The target is phosphoribosyl-ATP pyrophosphatase from Actinomycetota.

Target sequence: MKTFESLFAELSEKAQTRPEGSLTVDELDKGTHFIGKKIIEEAGETWMAAEYEGADRTAEEMSQLLYHVQVMMIKHGLTLEDVYKHL

Starting minibinder sequence: RRLTRERAENFIRNMLSQLPGELASEIYDFLVSKFDEAEDAGDDDSYIEFQMLLIKVRDAVDEYVANQ

Computed backbone of the complex, before any changes:
Amino acid sequence: MKTFESLFAELSEKAQTRPEGSLTVDELDKGTHFIGKKIIEEAGETWMAAEYEGADRTAEEMSQLLYHVQVMMIKHGLTLEDVYKHL
Amino acid sequence: RRLTRERAENFIRNMLSQLPGELASEIYDFLVSKFDEAEDAGDDDSYIEFQMLLIKVRDAVDEYVANQ
């Protein structure tokens, strides 16, 4: 089962190795503005799913939100510790 | 992922469910037309603007209900 930590390791590896066809690499190359808009969009989807679409749909949107947060972390050289220390 | 038309209509209908029928119908038609405009534009900004509009409408619905 993939975790927030294992996903971050996977995405960090993709950022370094830059495999052809990687959506993560594509987003990183598009930059902070693009990634920021994806975060906003997924946050909106999470809210809308939570209101009327049930737990499974909400969790799906939350997973997409978490993915894009990690892409932003990688874009700006942030580690898991950098984020966790503010919790 | 982005709302499909079916999911958008369902969301809007549920959001407006506490309003009187004529008022709900008018707002429903307006919001569906805004969803269609965002779909036709096809870019991230238009979709995000639609999401923001839904937030504002939900706040207005909550205020209306609280004042009844």

Every structure and binding outcome described here is a computed prediction, not a measurement.

What does Ile48→Asp/Ile55→Tyr, in the binder's third helix, do to the starting design?

It brings a large predicted loss. Ile48 originally rests against the target's Lys37 and Ile40, and Ile55 against its Trp47; the variant cannot be placed reliably. A charge in one nonpolar contact and a bulky ring in the other could each be responsible. The starting design remains the parent, the best design so far and the basis of the next trial.

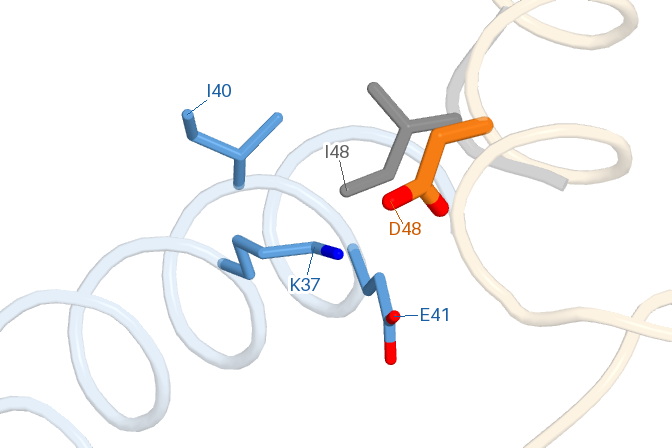
Ile48→Asp beside target Lys37, Ile40 and Glu41, with the old side chain gray, the new one orange and target residues blue. The close-ups each come from a single predicted structure, whose polar contacts are dashed; a bond that most other predictions lack is treated as absent in the text.

How does the binder fare with Arg1→Pro/Ile48→Arg?

It is predicted to bind more weakly, with no dependable pose. In the parent's opening loop, the backbone of Arg1 hydrogen-bonds to target Glu61. Proline may disturb that geometry, while arginine at 48 would bring positive charge near target Lys37. The trial does not separate these effects.

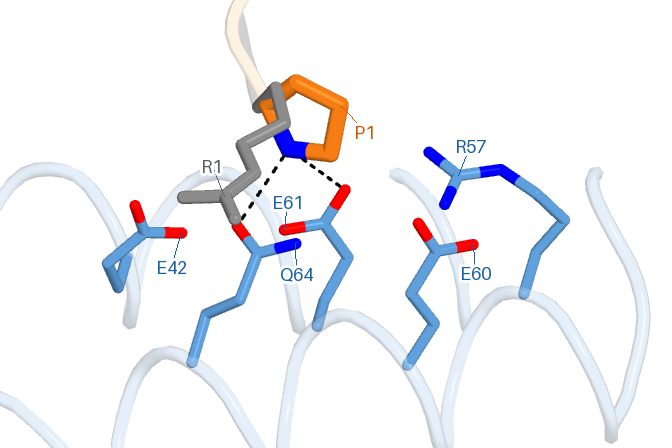
Arg1→Pro with target Glu42, Arg57, Glu60, Glu61 and Gln64.

What comes of Asp44→Lys, in the third helix?

The result is a predicted loss. Asp44 lies near the like-charged target Glu41, so reversing its charge might seem helpful, yet the variant's placement becomes uncertain. Repulsion from nearby target Lys37 is one possible reason.

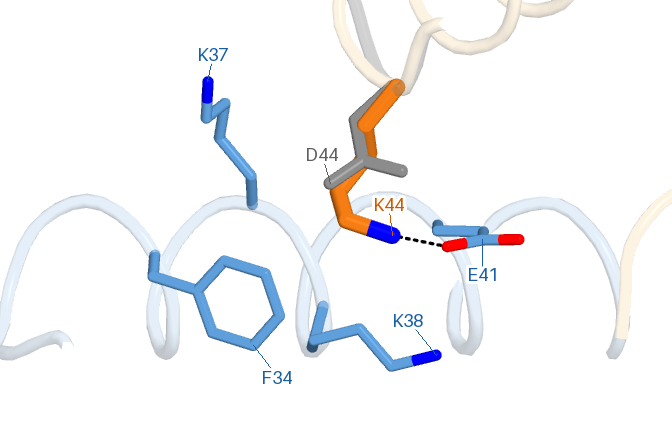
Asp44→Lys among target Phe34, Lys37, Lys38 and Glu41.

And Arg58→Lys, farther along that helix?

This variant is predicted to bind more tightly and becomes the parent. Arg58 lies against target Trp47 and forms a salt bridge with target Glu51. In this model, lysine keeps only the Trp47 contact, and the binder's Phe11 also loses touch with Glu51. These contacts do not explain the gain.

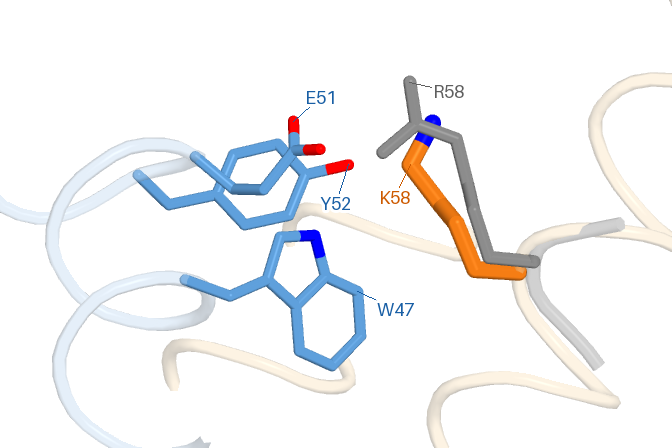
Arg58→Lys near target Trp47, Glu51 and Tyr52.

What happens with Asn14→Lys/Asp44→Ser?

A predicted gain follows, and both swaps are carried forward. In the first helix, Lys14 preserves asparagine's contact with target Tyr52 and adds a hydrogen bond to that residue's backbone. Ser44 still touches target Lys37 and replaces the repulsion from target Glu41 with a hydrogen bond. A small, neutral hydroxyl may suit this spot between opposite charges better than aspartate or lysine, though neither swap can be credited alone.

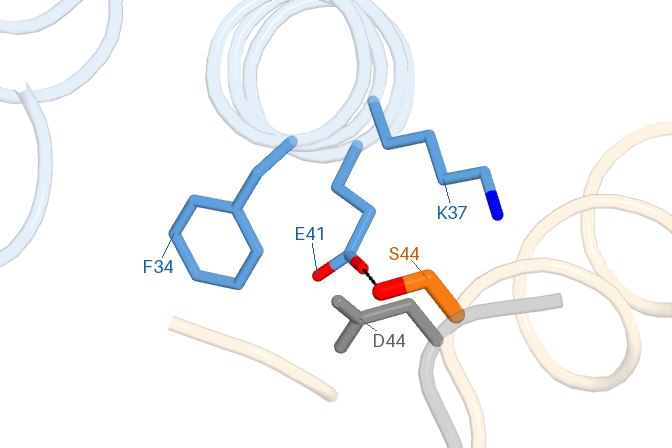
Asp44→Ser with target Phe34, Lys37 and Glu41.

How does Arg1→Gly/Tyr47→Lys compare with this parent?

It is predicted to bind more weakly. Glycine retains Arg1's backbone hydrogen bond to target Glu61 but loses the one to Glu42 and the salt bridge to Glu60. In the third helix, Tyr47 lies across target Glu41 and Glu45 and hydrogen-bonds to Glu45, whereas lysine touches only Glu41. The binder's Arg2 also loses its salt bridge to target Glu41, and its Gln51 loses contact with target Glu45 and Met48, although a few new contacts form.

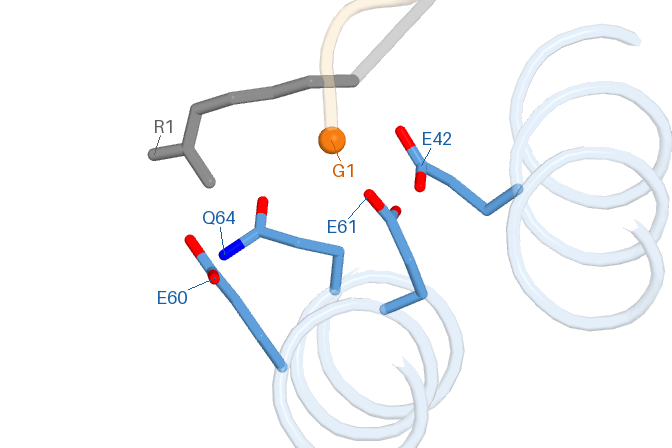
Arg1→Gly beside target Glu42, Glu60, Glu61 and Gln64.

What if the pair is Tyr47→Lys/Lys56→Glu?

This too gives a predicted loss. Binder position 56 has no lasting target contact before or after. Lys47 now forms a salt bridge with target Glu41, but the binder's Arg2 loses its own, and the hydrogen bonds from positions 47 and 51 to target Glu45 disappear. The new charge pair apparently cannot replace the network around the tyrosine.

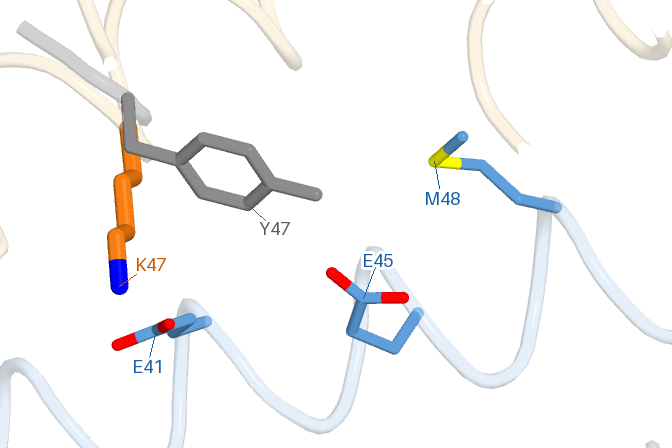
Tyr47→Lys, from the paired swap, with target Glu41, Glu45 and Met48.

What does Tyr47→Lys do by itself?

Predicted binding is weaker, so this swap alone suffices for a loss. Lysine only grazes target Glu41. The binder's Arg1, Arg2 and Gln51 also lose their polar links to target Glu61, Glu41 and Glu45, respectively. The rigid tyrosine ring and its hydroxyl probably steady the surrounding interface in a way a flexible cation cannot, even on an acidic surface.

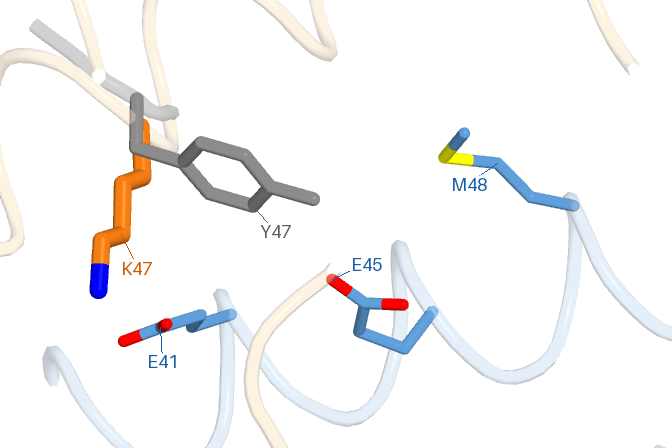
Tyr47→Lys alone, with target Glu41, Glu45 and Met48.

Where does Arg7→Glu/Gln51→Arg lead?

It leads to a large predicted loss and no trustworthy pose. Arg7, in the first helix, forms salt bridges with target Glu45 and Glu53, both of which a glutamate would be expected to repel. Gln51 hydrogen-bonds to the target's Glu45 and the backbone of its Glu41 while touching its Met48, an arrangement the longer arginine may not fit. Either swap could be responsible.

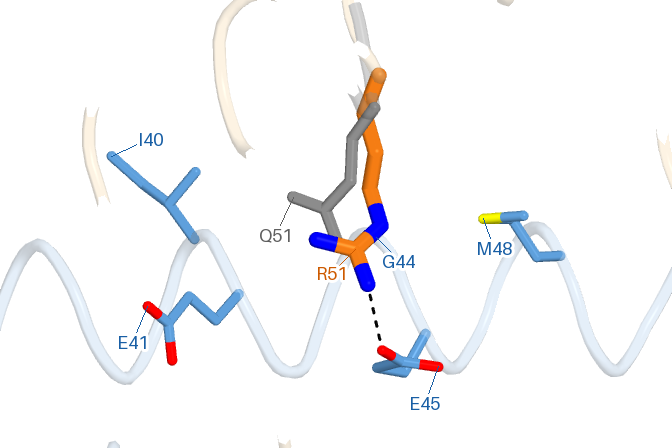
Gln51→Arg among target Ile40, Glu41, Gly44, Glu45 and Met48.

What is the effect of Ser44→Trp/Tyr47→His?

The variant is predicted to bind far more weakly, and its position on the target is unresolved. Tryptophan may be too bulky where serine meets target Lys37 and Glu41. Histidine keeps a ring at 47, but may be too short to reproduce tyrosine's hydrogen bond to target Glu45.

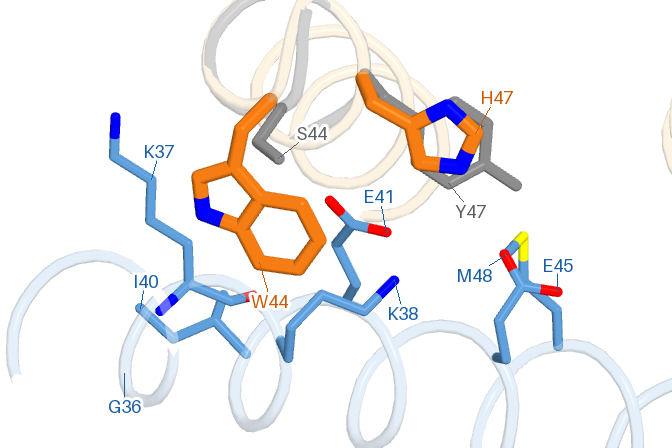
Ser44→Trp/Tyr47→His laid onto the parent's pose, near target Lys37, Ile40, Glu41, Glu45 and Met48.

How about Asp45→Tyr/Lys58→Asn, both in the third helix?

The predicted loss is large, and no reliable complex emerges. Tyrosine lacks the charge for Asp45's salt bridge with target Lys37, while asparagine lacks the long carbon chain that Lys58 can lay against target Trp47. Either or both may matter.

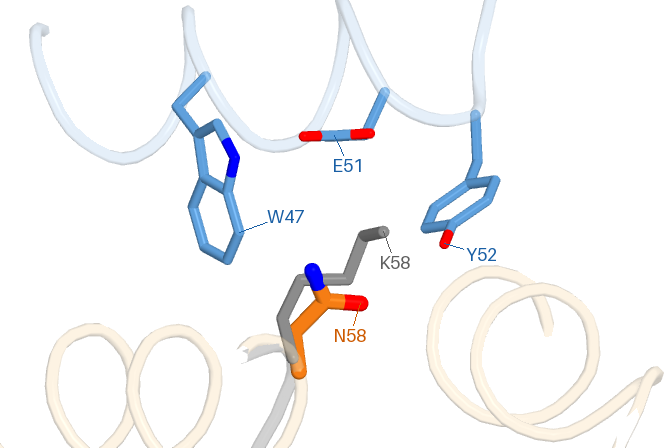
Lys58→Asn laid onto the parent's pose, beside target Trp47, Glu51 and Tyr52.

What does Phe11→Trp/Lys14→Trp do in the first helix?

It weakens predicted binding. Trp11 keeps phenylalanine's contacts with target Trp47, Met48 and Tyr52, adds Glu51, and hydrogen-bonds to the Met48 backbone. Trp14 touches target Glu51 and Tyr52 but lacks lysine's hydrogen bond. Meanwhile, binder Arg7 loses its salt bridge to target Glu45, and binder Met15 leaves target Tyr52. The larger rings seem to gain contacts at their neighbors' expense.

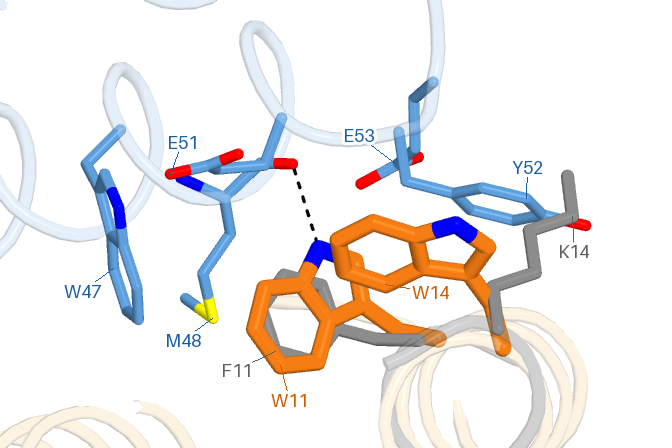
Phe11→Trp/Lys14→Trp with target Trp47, Met48, Glu51, Tyr52 and Glu53.

How does Arg2→Lys/Leu54→Phe turn out?

It is predicted to bind much more weakly, with no settled pose. Lysine keeps the charge but may not match Arg2's reach from the loop to target Glu41. In the third helix, phenylalanine may crowd target Trp47, where Leu54 rests. Their separate effects are unknown.

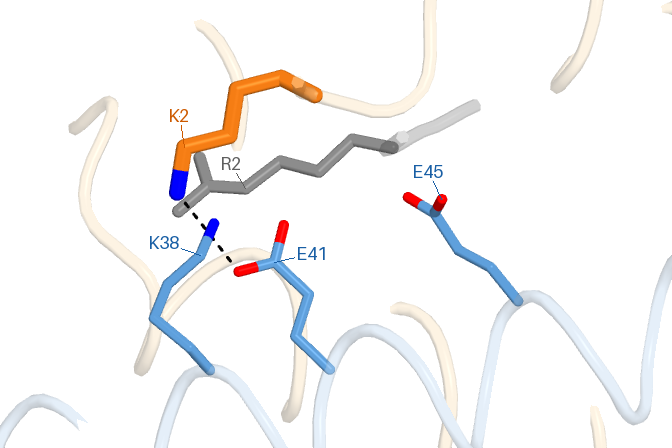
Arg2→Lys near target Lys38, Glu41 and Glu45.

What follows from Phe11→Val alone?

The swap gives a predicted loss. Valine touches target Tyr52 and Glu53 but gives up Trp47 and Met48, though binder Leu54 picks up a Met48 contact. Valine is probably too small to span the nonpolar patch that phenylalanine covers.

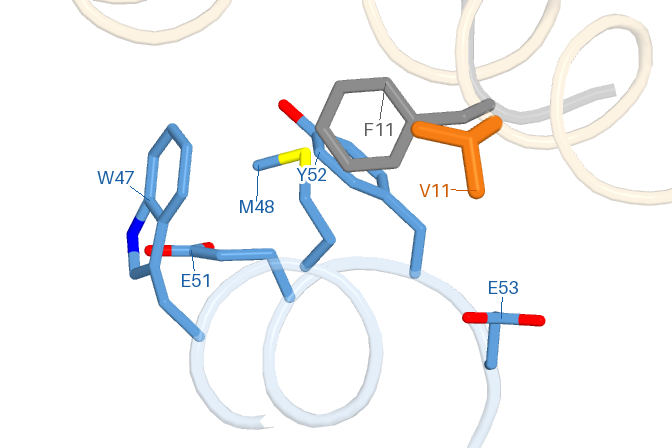
Phe11→Val beside target Trp47, Met48, Glu51, Tyr52 and Glu53.

And from Gln51→Tyr?

This single swap causes a large predicted loss and leaves the binding arrangement uncertain. Glutamine's slim amide hydrogen-bonds to the target's Glu45 and Glu41 backbone. A rigid phenol ring probably cannot make both bonds or fit so close to the target helix.

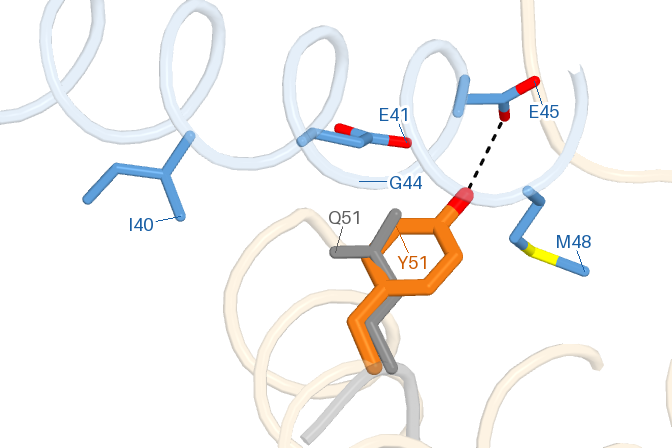
Gln51→Tyr among target Ile40, Glu41, Gly44, Glu45 and Met48.

What does Tyr47→Ile/Lys58→Arg change?

Predicted binding becomes far weaker. Isoleucine touches target Glu41 but loses tyrosine's packing and hydrogen bond with Glu45. Arg58 forms a salt bridge to target Glu51 in place of lysine's contact with target Trp47. Among other shifts, binder Arg2 again parts from target Glu41. Both swaps may contribute, since earlier single swaps favored tyrosine at 47 and lysine at 58.

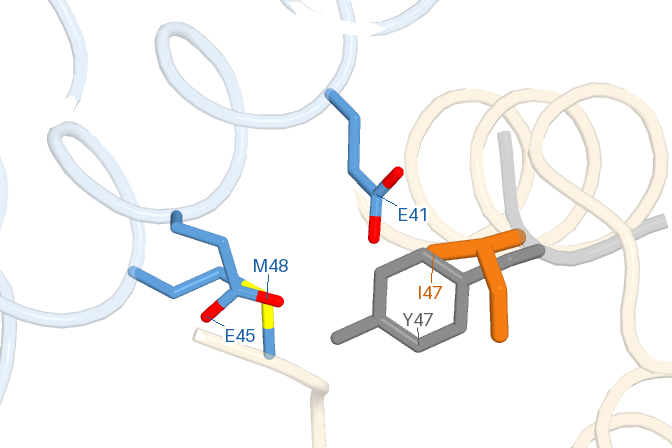
Tyr47→Ile with target Glu41, Glu45 and Met48.

How does the binder respond to Arg1→Gln/Asp59→Ser?

It is predicted to bind more tightly, and both swaps are kept. Gln1 retains the backbone hydrogen bond to target Glu42, trades the one to Glu61 for one to Gln64, and gives up the Glu60 salt bridge. Position 59, in the third helix, has no persistent target contact either way. Removing its negative charge might help against an acidic target, but the contacts offer no clear explanation.

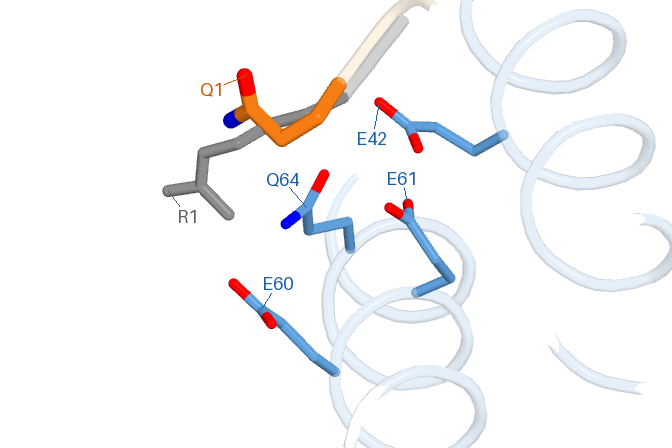
Arg1→Gln beside target Glu42, Glu60, Glu61 and Gln64.

Which design is best overall?

The one carrying Arg1→Gln/Asn14→Lys/Asp44→Ser/Arg58→Lys/Asp59→Ser is predicted to bind far more tightly than the start. Its interface is confidently modelled, and here Lys58 also forms a salt bridge with target Glu51.

Final sequence: QRLTRERAENFIRKMLSQLPGELASEIYDFLVSKFDEAEDAGDSDSYIEFQMLLIKVKSAVDEYVANQ

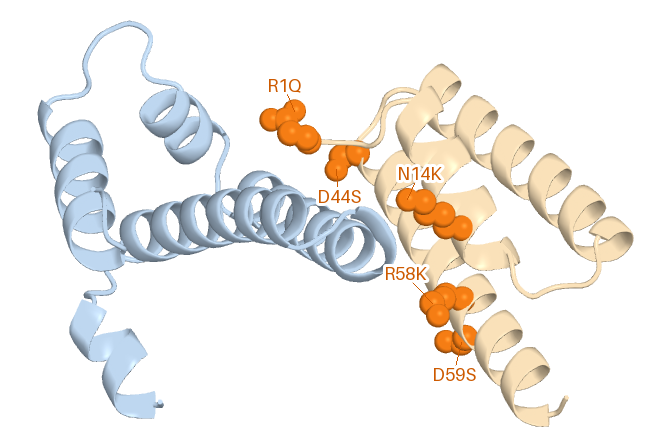
The whole final complex, with the target pale blue, the binder pale orange and side chains that differ from the start as orange spheres.

What does this target want from a binder?

The predictions favor well-placed hydrogen bonds around target Glu41 and Glu45, supplied by binder Tyr47, Gln51 and a small polar residue such as Ser44. They favor nonpolar cover for target Trp47, Met48 and Tyr52, centered on binder Phe11 and supported by Leu3, Met15, Leu54, Ile55 and the long chains of Lys14 and Lys58. Binder Ile48 similarly covers target Ile40. The favored design also keeps salt bridges from its Arg2 to target Glu41, its Arg7 to target Glu45 and Glu53, and its Asp45 to target Lys37.

Single swaps give the clearest predicted warnings: avoid lysine at binder position 44 or 47, valine at 11 and tyrosine at 51, and prefer lysine to arginine at 58. Paired swaps suggest, less firmly, avoiding charge at 48, an acid at 7 and larger rings at 11, 14, 44, 54 or 55. Although this surface is acidic, the predictions favor side chains that fit and preserve their neighbors' contacts over simply adding positive charge.